# Mutating a helical minibinder against a Flavobacterium lipocalin-like protein

The target is a lipocalin-like domain-containing protein from Flavobacterium, and the sequence here may be one domain of it. The site spans several strands and their adjoining loops, where nonpolar side chains lie among polar and charged ones.

Target sequence: MKYIFIIPTLIFVVSCKNAEPKIEPKELIGSWKMRDVIDQTGQNATEKTTFYKDSVVVEMFANKKLAQRFSTQYKFDTVKNVIHYEFEKQKLNLKILKLTKSEMEVQSPTEKKPIRLIRAE

The binder has 77 residues and meets this site with two helices.

Starting design: SSEKEELIEEIREAIIFLFSDLFELRAEYNEKIEEAKENGDSEEALEKIRKEYREKAKPLNDAIDYFVDLRDELKNQ

Computed backbone of the complex, before any changes:
């Protein structure tokens, strides 16, 4: 039974690291959603992930109404740029590969490819 | 009743599982579209990819809607 997670997963190959980006915890704050270039109808299920100082809230929507809401504590490891939290009894360890004002790229170690998020309102 | 509460919890778990599957599918197809655009593929090729996504996503969206409605109905009893 897979409660795999809100953010999709890809295998990440260990690479030679020239420099880790420096990410301040405050840059994480706010709401994010999956970048979606495939669904042009606006009627598919969607999600929103909101980071507060010490907690994260994940909301899942179906037919434009809230279907699920989950809230938990998280930690941000500023040395490794990893977000740690627990969802449905699974520990999630999300490596931030890129963070700008408008985009975040994250990857779980159990996932093959990273996922791109954009700011949500 | 305790049995009703257990059924509602099982439905909640099924909904979360279905959302997870749908988001994995969406991430896969978002990448397919972006790669096709980078390769200069025609709009017809892009629409074929979108159609393939919609066909695979429909049963997941339908199942989510069904279980959400069932859960809400049980909670109103």
């Amino acid at each position: 039974m897979k409660y795999i997670f809100i953010i999709p997963t890809l295998i990440f190959v260990v690479s030679c690291k020239n420099a880790e980006p420096k990410i301040e915890p405050k840059e994480l704050i706010g709401s994010w959603k999956m970048r979606d270039v495939i669904d042009q109808t606006g009627q598919n299920a969607t999600e929103k992930t909101t980071f507060y100082k010490d907690s994260v809230v994940v909301e899942m929507f179906a037919n434009k109404k809230l279907a699920q809401r989950f809230s938990t504590q998280y930690k941000f490891d500023t040395v490794k740029n990893v977000i740690h939290y627990e969802f449905e009894k699974q520990k999630l360890n999300l490596k931030i590969l890129k963070l700008t004002k408008s985009e975040m790229e994250v990857q779980s170690p159990t996932e093959k490819k990273p996922i791109r998020l954009i700011r949500a309102e | 009743s305790s049995e009703k509460e257990e059924l509602i919890e099982e439905i909640r778990e099924a909904i979360i599982f279905l959302f997870s599957d749908l988001f994995e599918l969406r991430a896969e197809y978002n990448e397919k579209i972006e790669e096709a655009k980078e390769n200069g593929d025609s709009e017809e090729a892009l629409e074929k990819i979108r159609k393939e996504y919609r066909e695979k996503a429909k049963p997941l969206n339908d199942a989510i809607d069904y279980f959400v409605d069932l859960r809400d109905e049980l909670k109103n009893q």

All structures and outcomes below come from computation, and none has been checked in the laboratory. Each step mutates the working design, the highest-ranked sequence so far, and is compared with it. Residues belong to the binder unless labelled as the target's.

## Step 1: E13D/F19M/I33L

E13D/F19M/I33L, all in helix 1, ranks lower than the start and is dropped. M19 keeps the phenylalanine's contacts with target M60, F61 and A67 but loses target A45, while I16 leaves target F87. L33 touches the same residues as before, and D13 meets target M1. Thinner nonpolar packing may contribute, but no mutation is isolated.

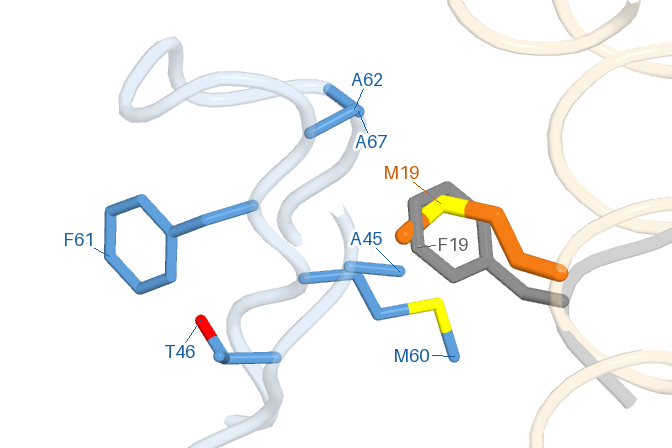
F19M beside target A45, M60, F61 and A67, with the old side chain gray, the new one orange and target residues blue. Here and below, any dashes link polar atoms that lie close in one sampled model; the description keeps to bonds found in a majority of the models.

## Step 2: R26W/Y29V/Y53M

The predicted effect of R26W/Y29V/Y53M is negative. R26, in helix 1, forms a salt bridge with target D36 and a hydrogen bond to the backbone of target A45; tryptophan merely rests against target V37. Both tyrosine replacements give up target I38, and the binder shifts on the site. Losing the arginine's polar anchoring is one plausible cause.

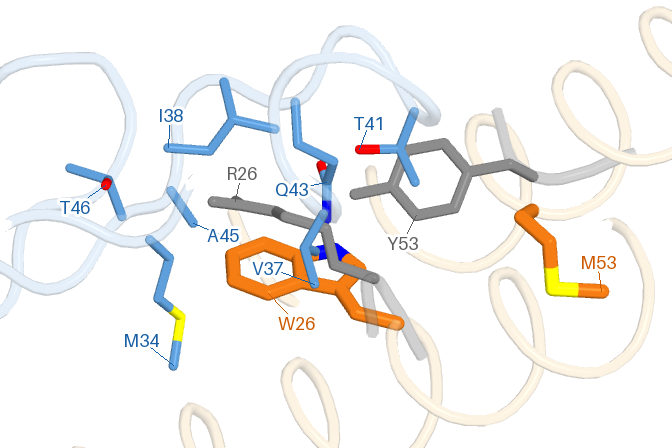
R26W and Y53M with target M34, V37, I38 and A45.

## Step 3: Y29R

Y29R alone is predicted to be harmful. The arginine stays against target I38 and adds a salt bridge to target D36. Neighbouring N30 also bonds to target D36, but loses its hydrogen bonds to the backbone of target V37 and I38. In this setting, the new charge pair apparently fails to repay that rearrangement.

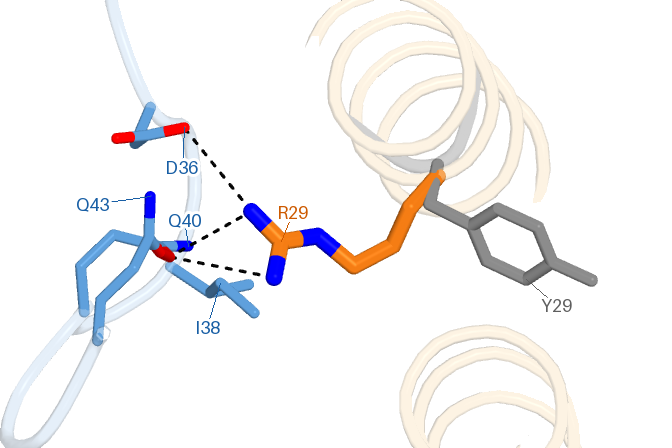
Y29R near target D36 and I38.

## Step 4: Y53F/N61L/D72E

Y53F/N61L/D72E, in helix 2, ranks higher and becomes the working design. L61 trades the asparagine's hydrogen bonds to target N44 and A45 for packing against target N44 and A62, and F19 and I64 also reach target A62. F53 adds target N44, while E72 loses the salt bridge to target K65. Nonpolar cover around the alanine may outweigh the lost polar bonds, though the credit cannot be divided.

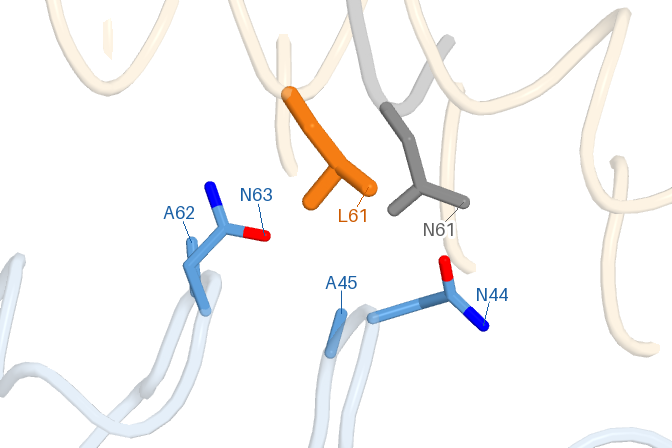
N61L among target N44, A45, A62 and N63.

## Step 5: F17L/N30D/D65Y

F17L/N30D/D65Y is expected to hurt and is set aside. D30 puts a negative charge near target D36 and loses the backbone hydrogen bond to target V37. Y65 keeps a hydrogen bond to target N63 and adds packing there and on target A62; position 17 is peripheral. Repulsion between the aspartates is a reasonable suspect.

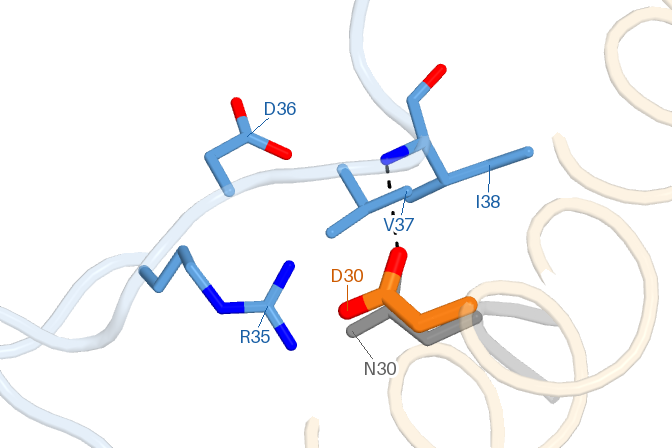
N30D beside target R35, D36, V37 and I38.

## Step 6: S2E/E13Q/I16L

S2E/E13Q/I16L is predicted to strengthen binding, and all three mutations are carried forward. Positions 2 and 13 make no lasting target contact before or after. Position 16, in helix 1, exchanges target Y3 and Q68 for target M60 and F87 while keeping target E88. Leucine's fit against these hydrophobic side chains is the likeliest explanation, although it is not tested alone.

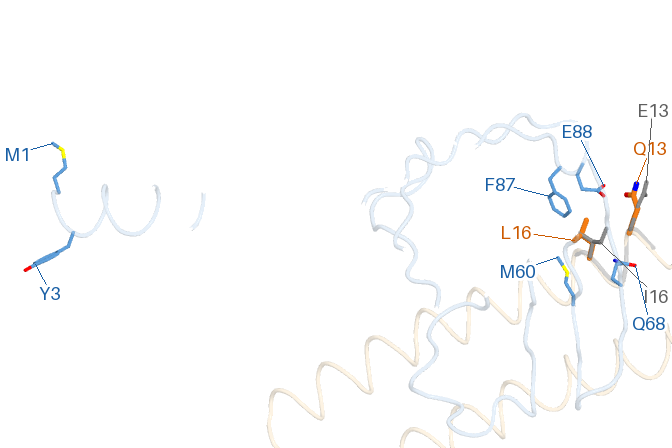
I16L and E13Q with target Y3, M60, Q68, F87 and E88.

## Step 7: D65F

D65F ranks far lower. The ring lies against target A62 and N63, replacing the aspartate's hydrogen bond to the latter. Meanwhile L61 and I64 lose target A62, and V68 loses target A67. A bulky aromatic here seems to gain its own contacts at the expense of packing along helix 2.

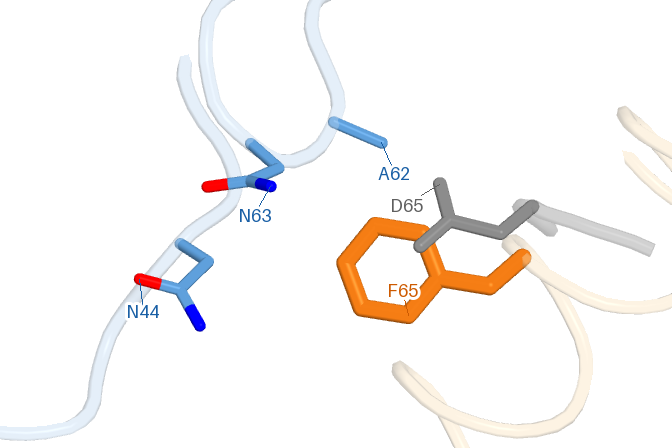
D65F near target N44, A62 and N63.

## Step 8: L22F/I49S/L61Q

L22F/I49S/L61Q is predicted to be harmless, but brings no gain and is not kept. Q61 leaves target A62 and hydrogen-bonds to the backbone of target G42, N44 and A45. F22 remains on target A45, and S49 has no lasting contact. R26 loses its bonds to target D36 and A45, so gains and losses may cancel.

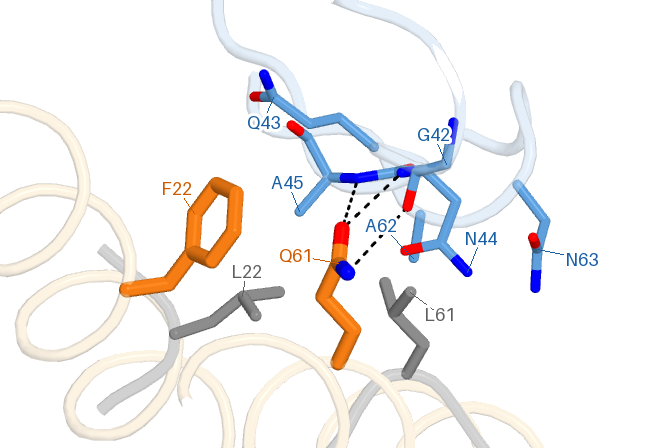
L61Q and L22F with target G42, N44, A45 and A62.

## Step 9: R50Y/F53V/D65G

R50Y/F53V/D65G, all in helix 2, is predicted to weaken binding. Y50 adds target Q40, V53 moves from target I38 to T41, and G65 gives up the hydrogen bond to target N63. Elsewhere, R26 loses a salt bridge with target E47 and N30 leaves target V37. These indirect losses could matter, as could glycine's low helix propensity.

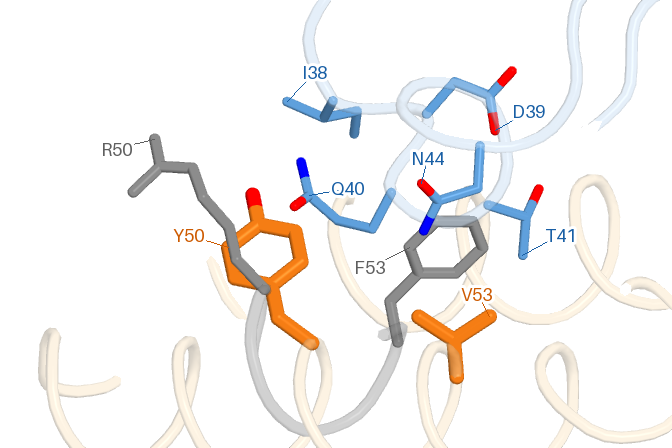
R50Y and F53V beside target I38, Q40 and T41.

## Step 10: R12Q/L61H/D65A

For R12Q/L61H/D65A, the predicted effect is strongly negative. Neutral Q12 cannot keep the salt bridge to target E88, H61 turns from target A62 toward target Q43, and A65 only grazes target N63. F19 and I64 also lose target A62, and D69 its pairing with target K65. Both charge pairing and packing suffer, so the cause may be shared.

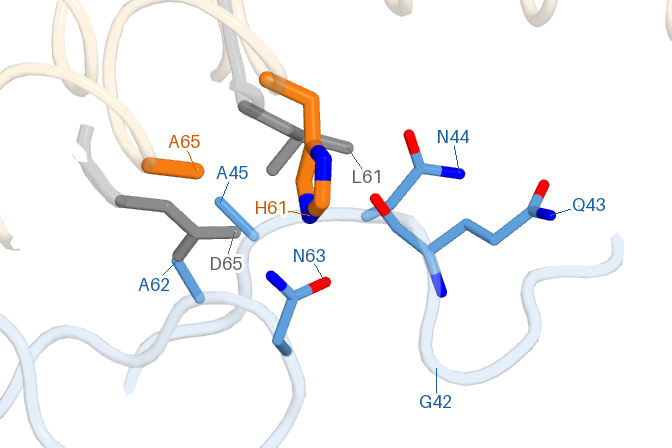
L61H and D65A with target Q43, N44, A62 and N63.

## Step 11: R12P/L22W/R71F

R12P/L22W/R71F ranks lower than the working design. W22 extends from target A45 to N44, but P12 forfeits the salt bridge to target E88, and proline tends to disrupt helices. R71, in helix 2, hydrogen-bonds to target Q68 and the backbone of target A67, whereas F71 finds no stable partner. Either arginine's removal could explain the decline.

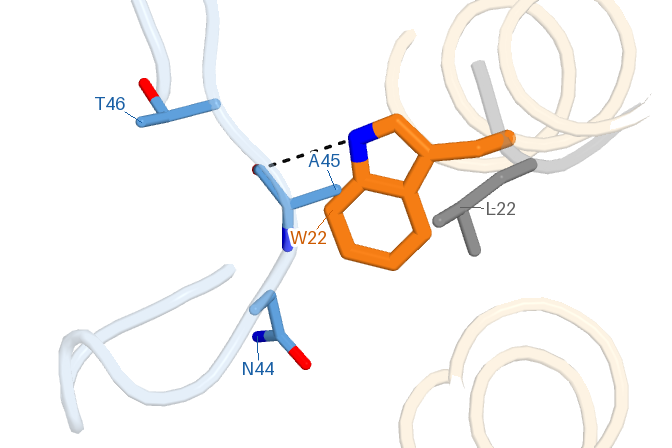
L22W next to target N44, A45 and T46.

## Step 12: L22A

L22A is predicted to be helpful and joins the working design. Leucine at this helix 1 position rests on target A45, which alanine scarcely reaches. F19 and L61 now contact that residue instead, and R50 bonds to the backbone of target I38, although D65 loses its bond to target N63. The smaller side chain probably lets its neighbours settle closer.

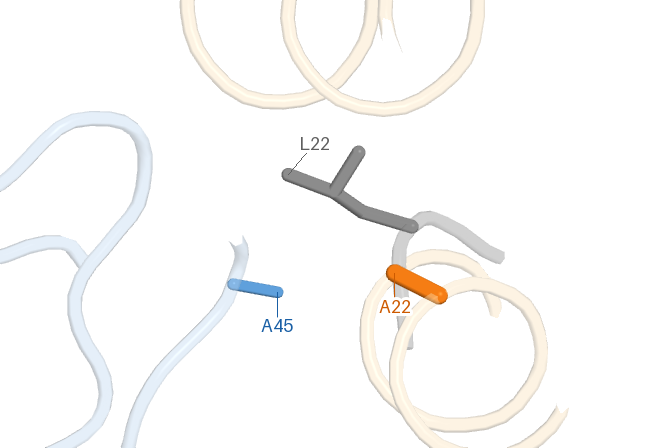
L22A beside target A45.

## Step 13: F23H/E24L/E31A/I64V

F23H/E24L/E31A/I64V is expected to hurt badly. F23, in helix 1, covers target A45, T46, E47 and M60; histidine hydrogen-bonds to target E47 and touches target M34 but abandons the rest. R26 loses its bonds to target A45 and E47, and A31 cannot pair with target K113. L24 meets target E111, and V64 stays on target A62. Disruption around positions 23 and 26 plausibly accounts for much of the drop.

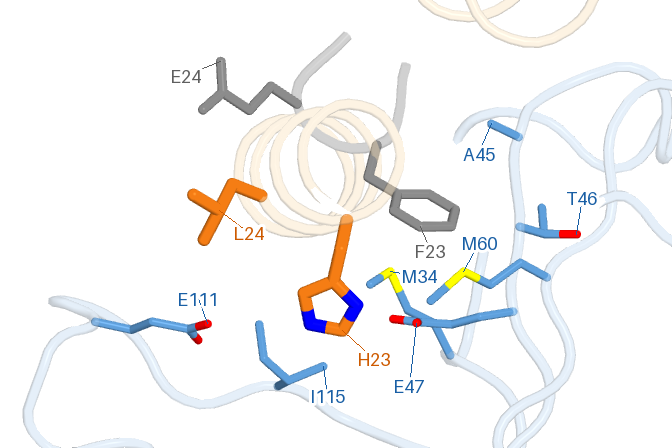
F23H and E24L with target M34, A45, E47, M60 and E111.

## Step 14: E31L/V68Q/R71V

A large loss of binding is predicted for E31L/V68Q/R71V. L31 touches target K113 without the former salt bridge, and V71 cannot make the arginine's hydrogen bonds. The binder's new Q68 lies against target A67, as valine does. Salt bridges from R12 to target E88 and from D69 to target K65 also disappear, suggesting a cumulative loss of polar contacts.

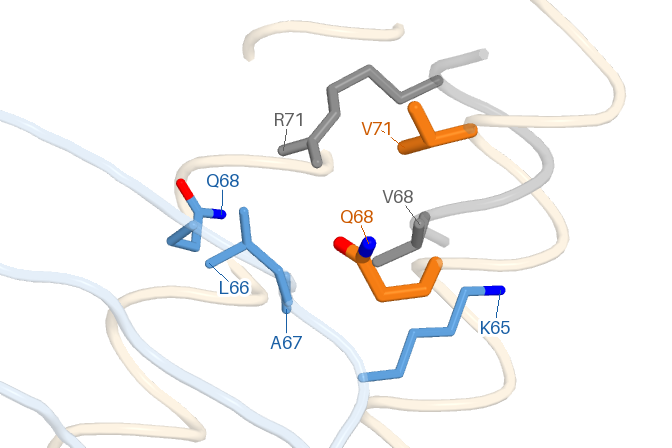
V68Q and R71V along target K65, L66, A67 and Q68.

## Step 15: E31D

E31D leaves the ranking essentially unchanged, and E31 stays. Aspartate forms the same salt bridge with target K113 as glutamate does. With the charge preserved, the shorter side chain appears to make little difference.

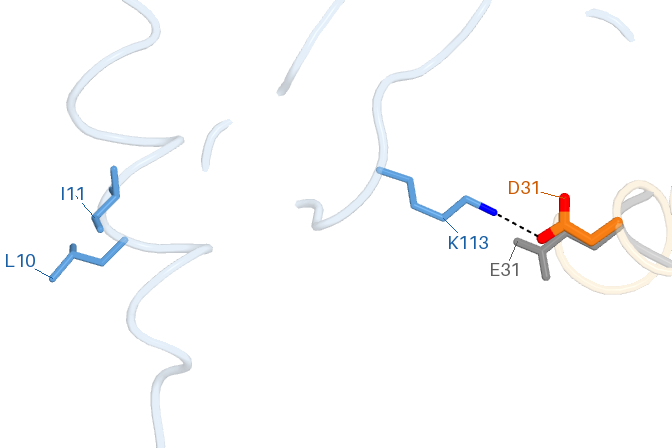
E31D near target L10, I11 and K113.

## Step 16: F23W/R26P/E34Q/I64V

F23W/R26P/E34Q/I64V is predicted to be very harmful. The larger W23 reaches target M34 and I115 but leaves target A45, T46 and M60. P26 removes the bonds to target A45 and E47 and probably distorts helix 1. Q34 loses a salt bridge to target R35, while V64 retains target A62. Positions 23 and 26 are again suspects, though neither is isolated.

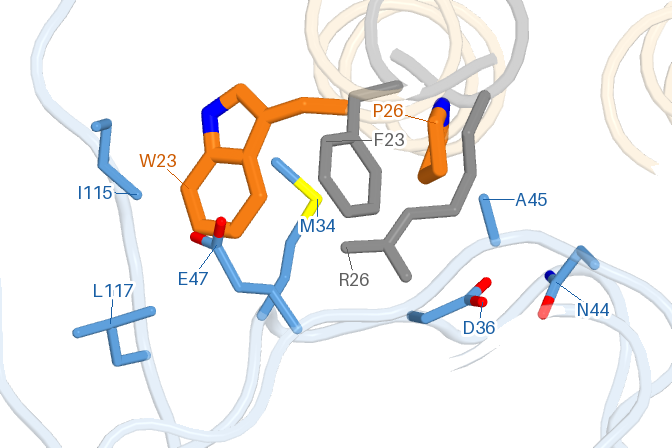
F23W and R26P among target M34, D36, A45, E47 and I115.

## Step 17: F19M/S20Y/A27W/R71W

The predicted effect of F19M/S20Y/A27W/R71W is negative. M19 loses target A45 and A62, and W71 only brushes target A67, without the arginine's hydrogen bonds. Y20 hardly engages the surface, while W27 gains target M34 and I115. The added aromatic contact seems insufficient to offset the losses.

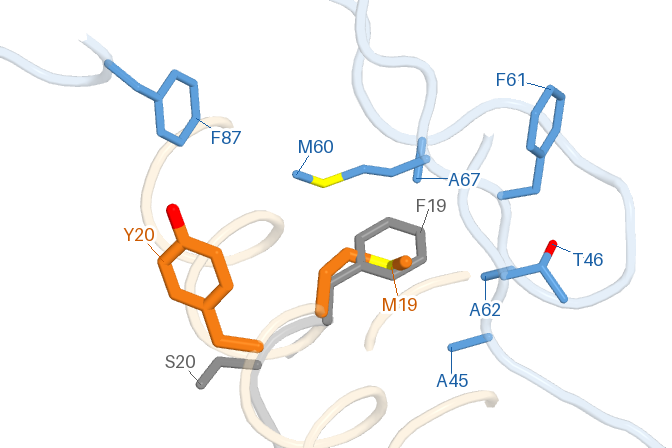
F19M and S20Y with target A45, M60, A62, A67 and F87.

## Step 18: F19L/Y29R/I33M/D65L

F19L/Y29R/I33M/D65L ranks higher and is adopted. L19 keeps only target M60, and M33 only target V37. R29 exchanges packing on target I38 for a salt bridge to target D36 and a hydrogen bond to target N44. Where D65 by now makes little contact, L65 lies against target A62, N63 and K65.

Leucine may fill this space without the disturbance seen with phenylalanine. Y29R, unfavorable alone in step 3, may benefit from its new bond to target N44 or may simply be carried by the other mutations. The reduced contacts at position 19 do not explain the gain.

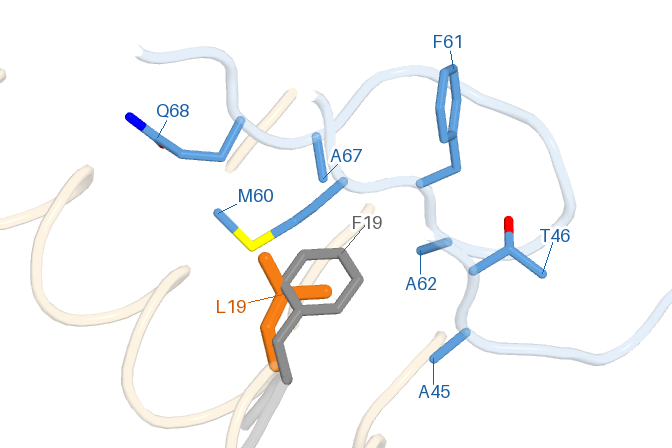
F19L beside target A45, M60, F61, A62 and A67.

## The resulting design

The best design overall comes from step 18 and ranks far higher than the start. It carries S2E/E13Q/I16L/F19L/L22A/Y29R/I33M/Y53F/N61L/D65L/D72E, and its interface is predicted with confidence.

Final sequence: SEEKEELIEEIRQAILFLLSDAFELRAERNEKMEEAKENGDSEEALEKIRKEFREKAKPLLDAILYFVDLREELKNQ

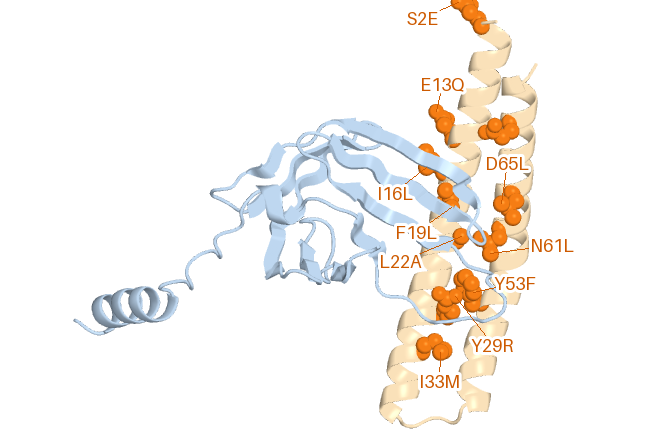
The whole final complex, with the target pale blue, the binder pale orange and side chains that differ from the start as orange spheres.

## What this target wants from a binder

The predictions favor a nonpolar center built mostly from moderately sized side chains. F23 covers target A45, T46, E47 and M60, with leucines nearby at 16 and 19. L61, I64 and L65 surround target A62, and I15 and V68 meet target A67. Alanine is preferred to leucine at 22, apparently because it leaves room for its neighbours. Glutamine at 61 is tolerated in one combination.

Around that center, they favor matched polar partners: R26 for target D36, E47 and the A45 backbone, R71 for target Q68 and the A67 backbone, R12 for target E88, and either acidic residue at 31 for target K113. Every variant that removes one of these charges ranks lower, though always in company with other mutations.

The clearest thing to avoid is phenylalanine at 65. With less certainty, the predictions also disfavor histidine or tryptophan at 23, methionine at 19, aspartate at 30 beside target D36, and proline within helix 1. Arginine at 29 appears in an improvement only in combination, so any new contact is best judged alongside what its neighbours gain or lose.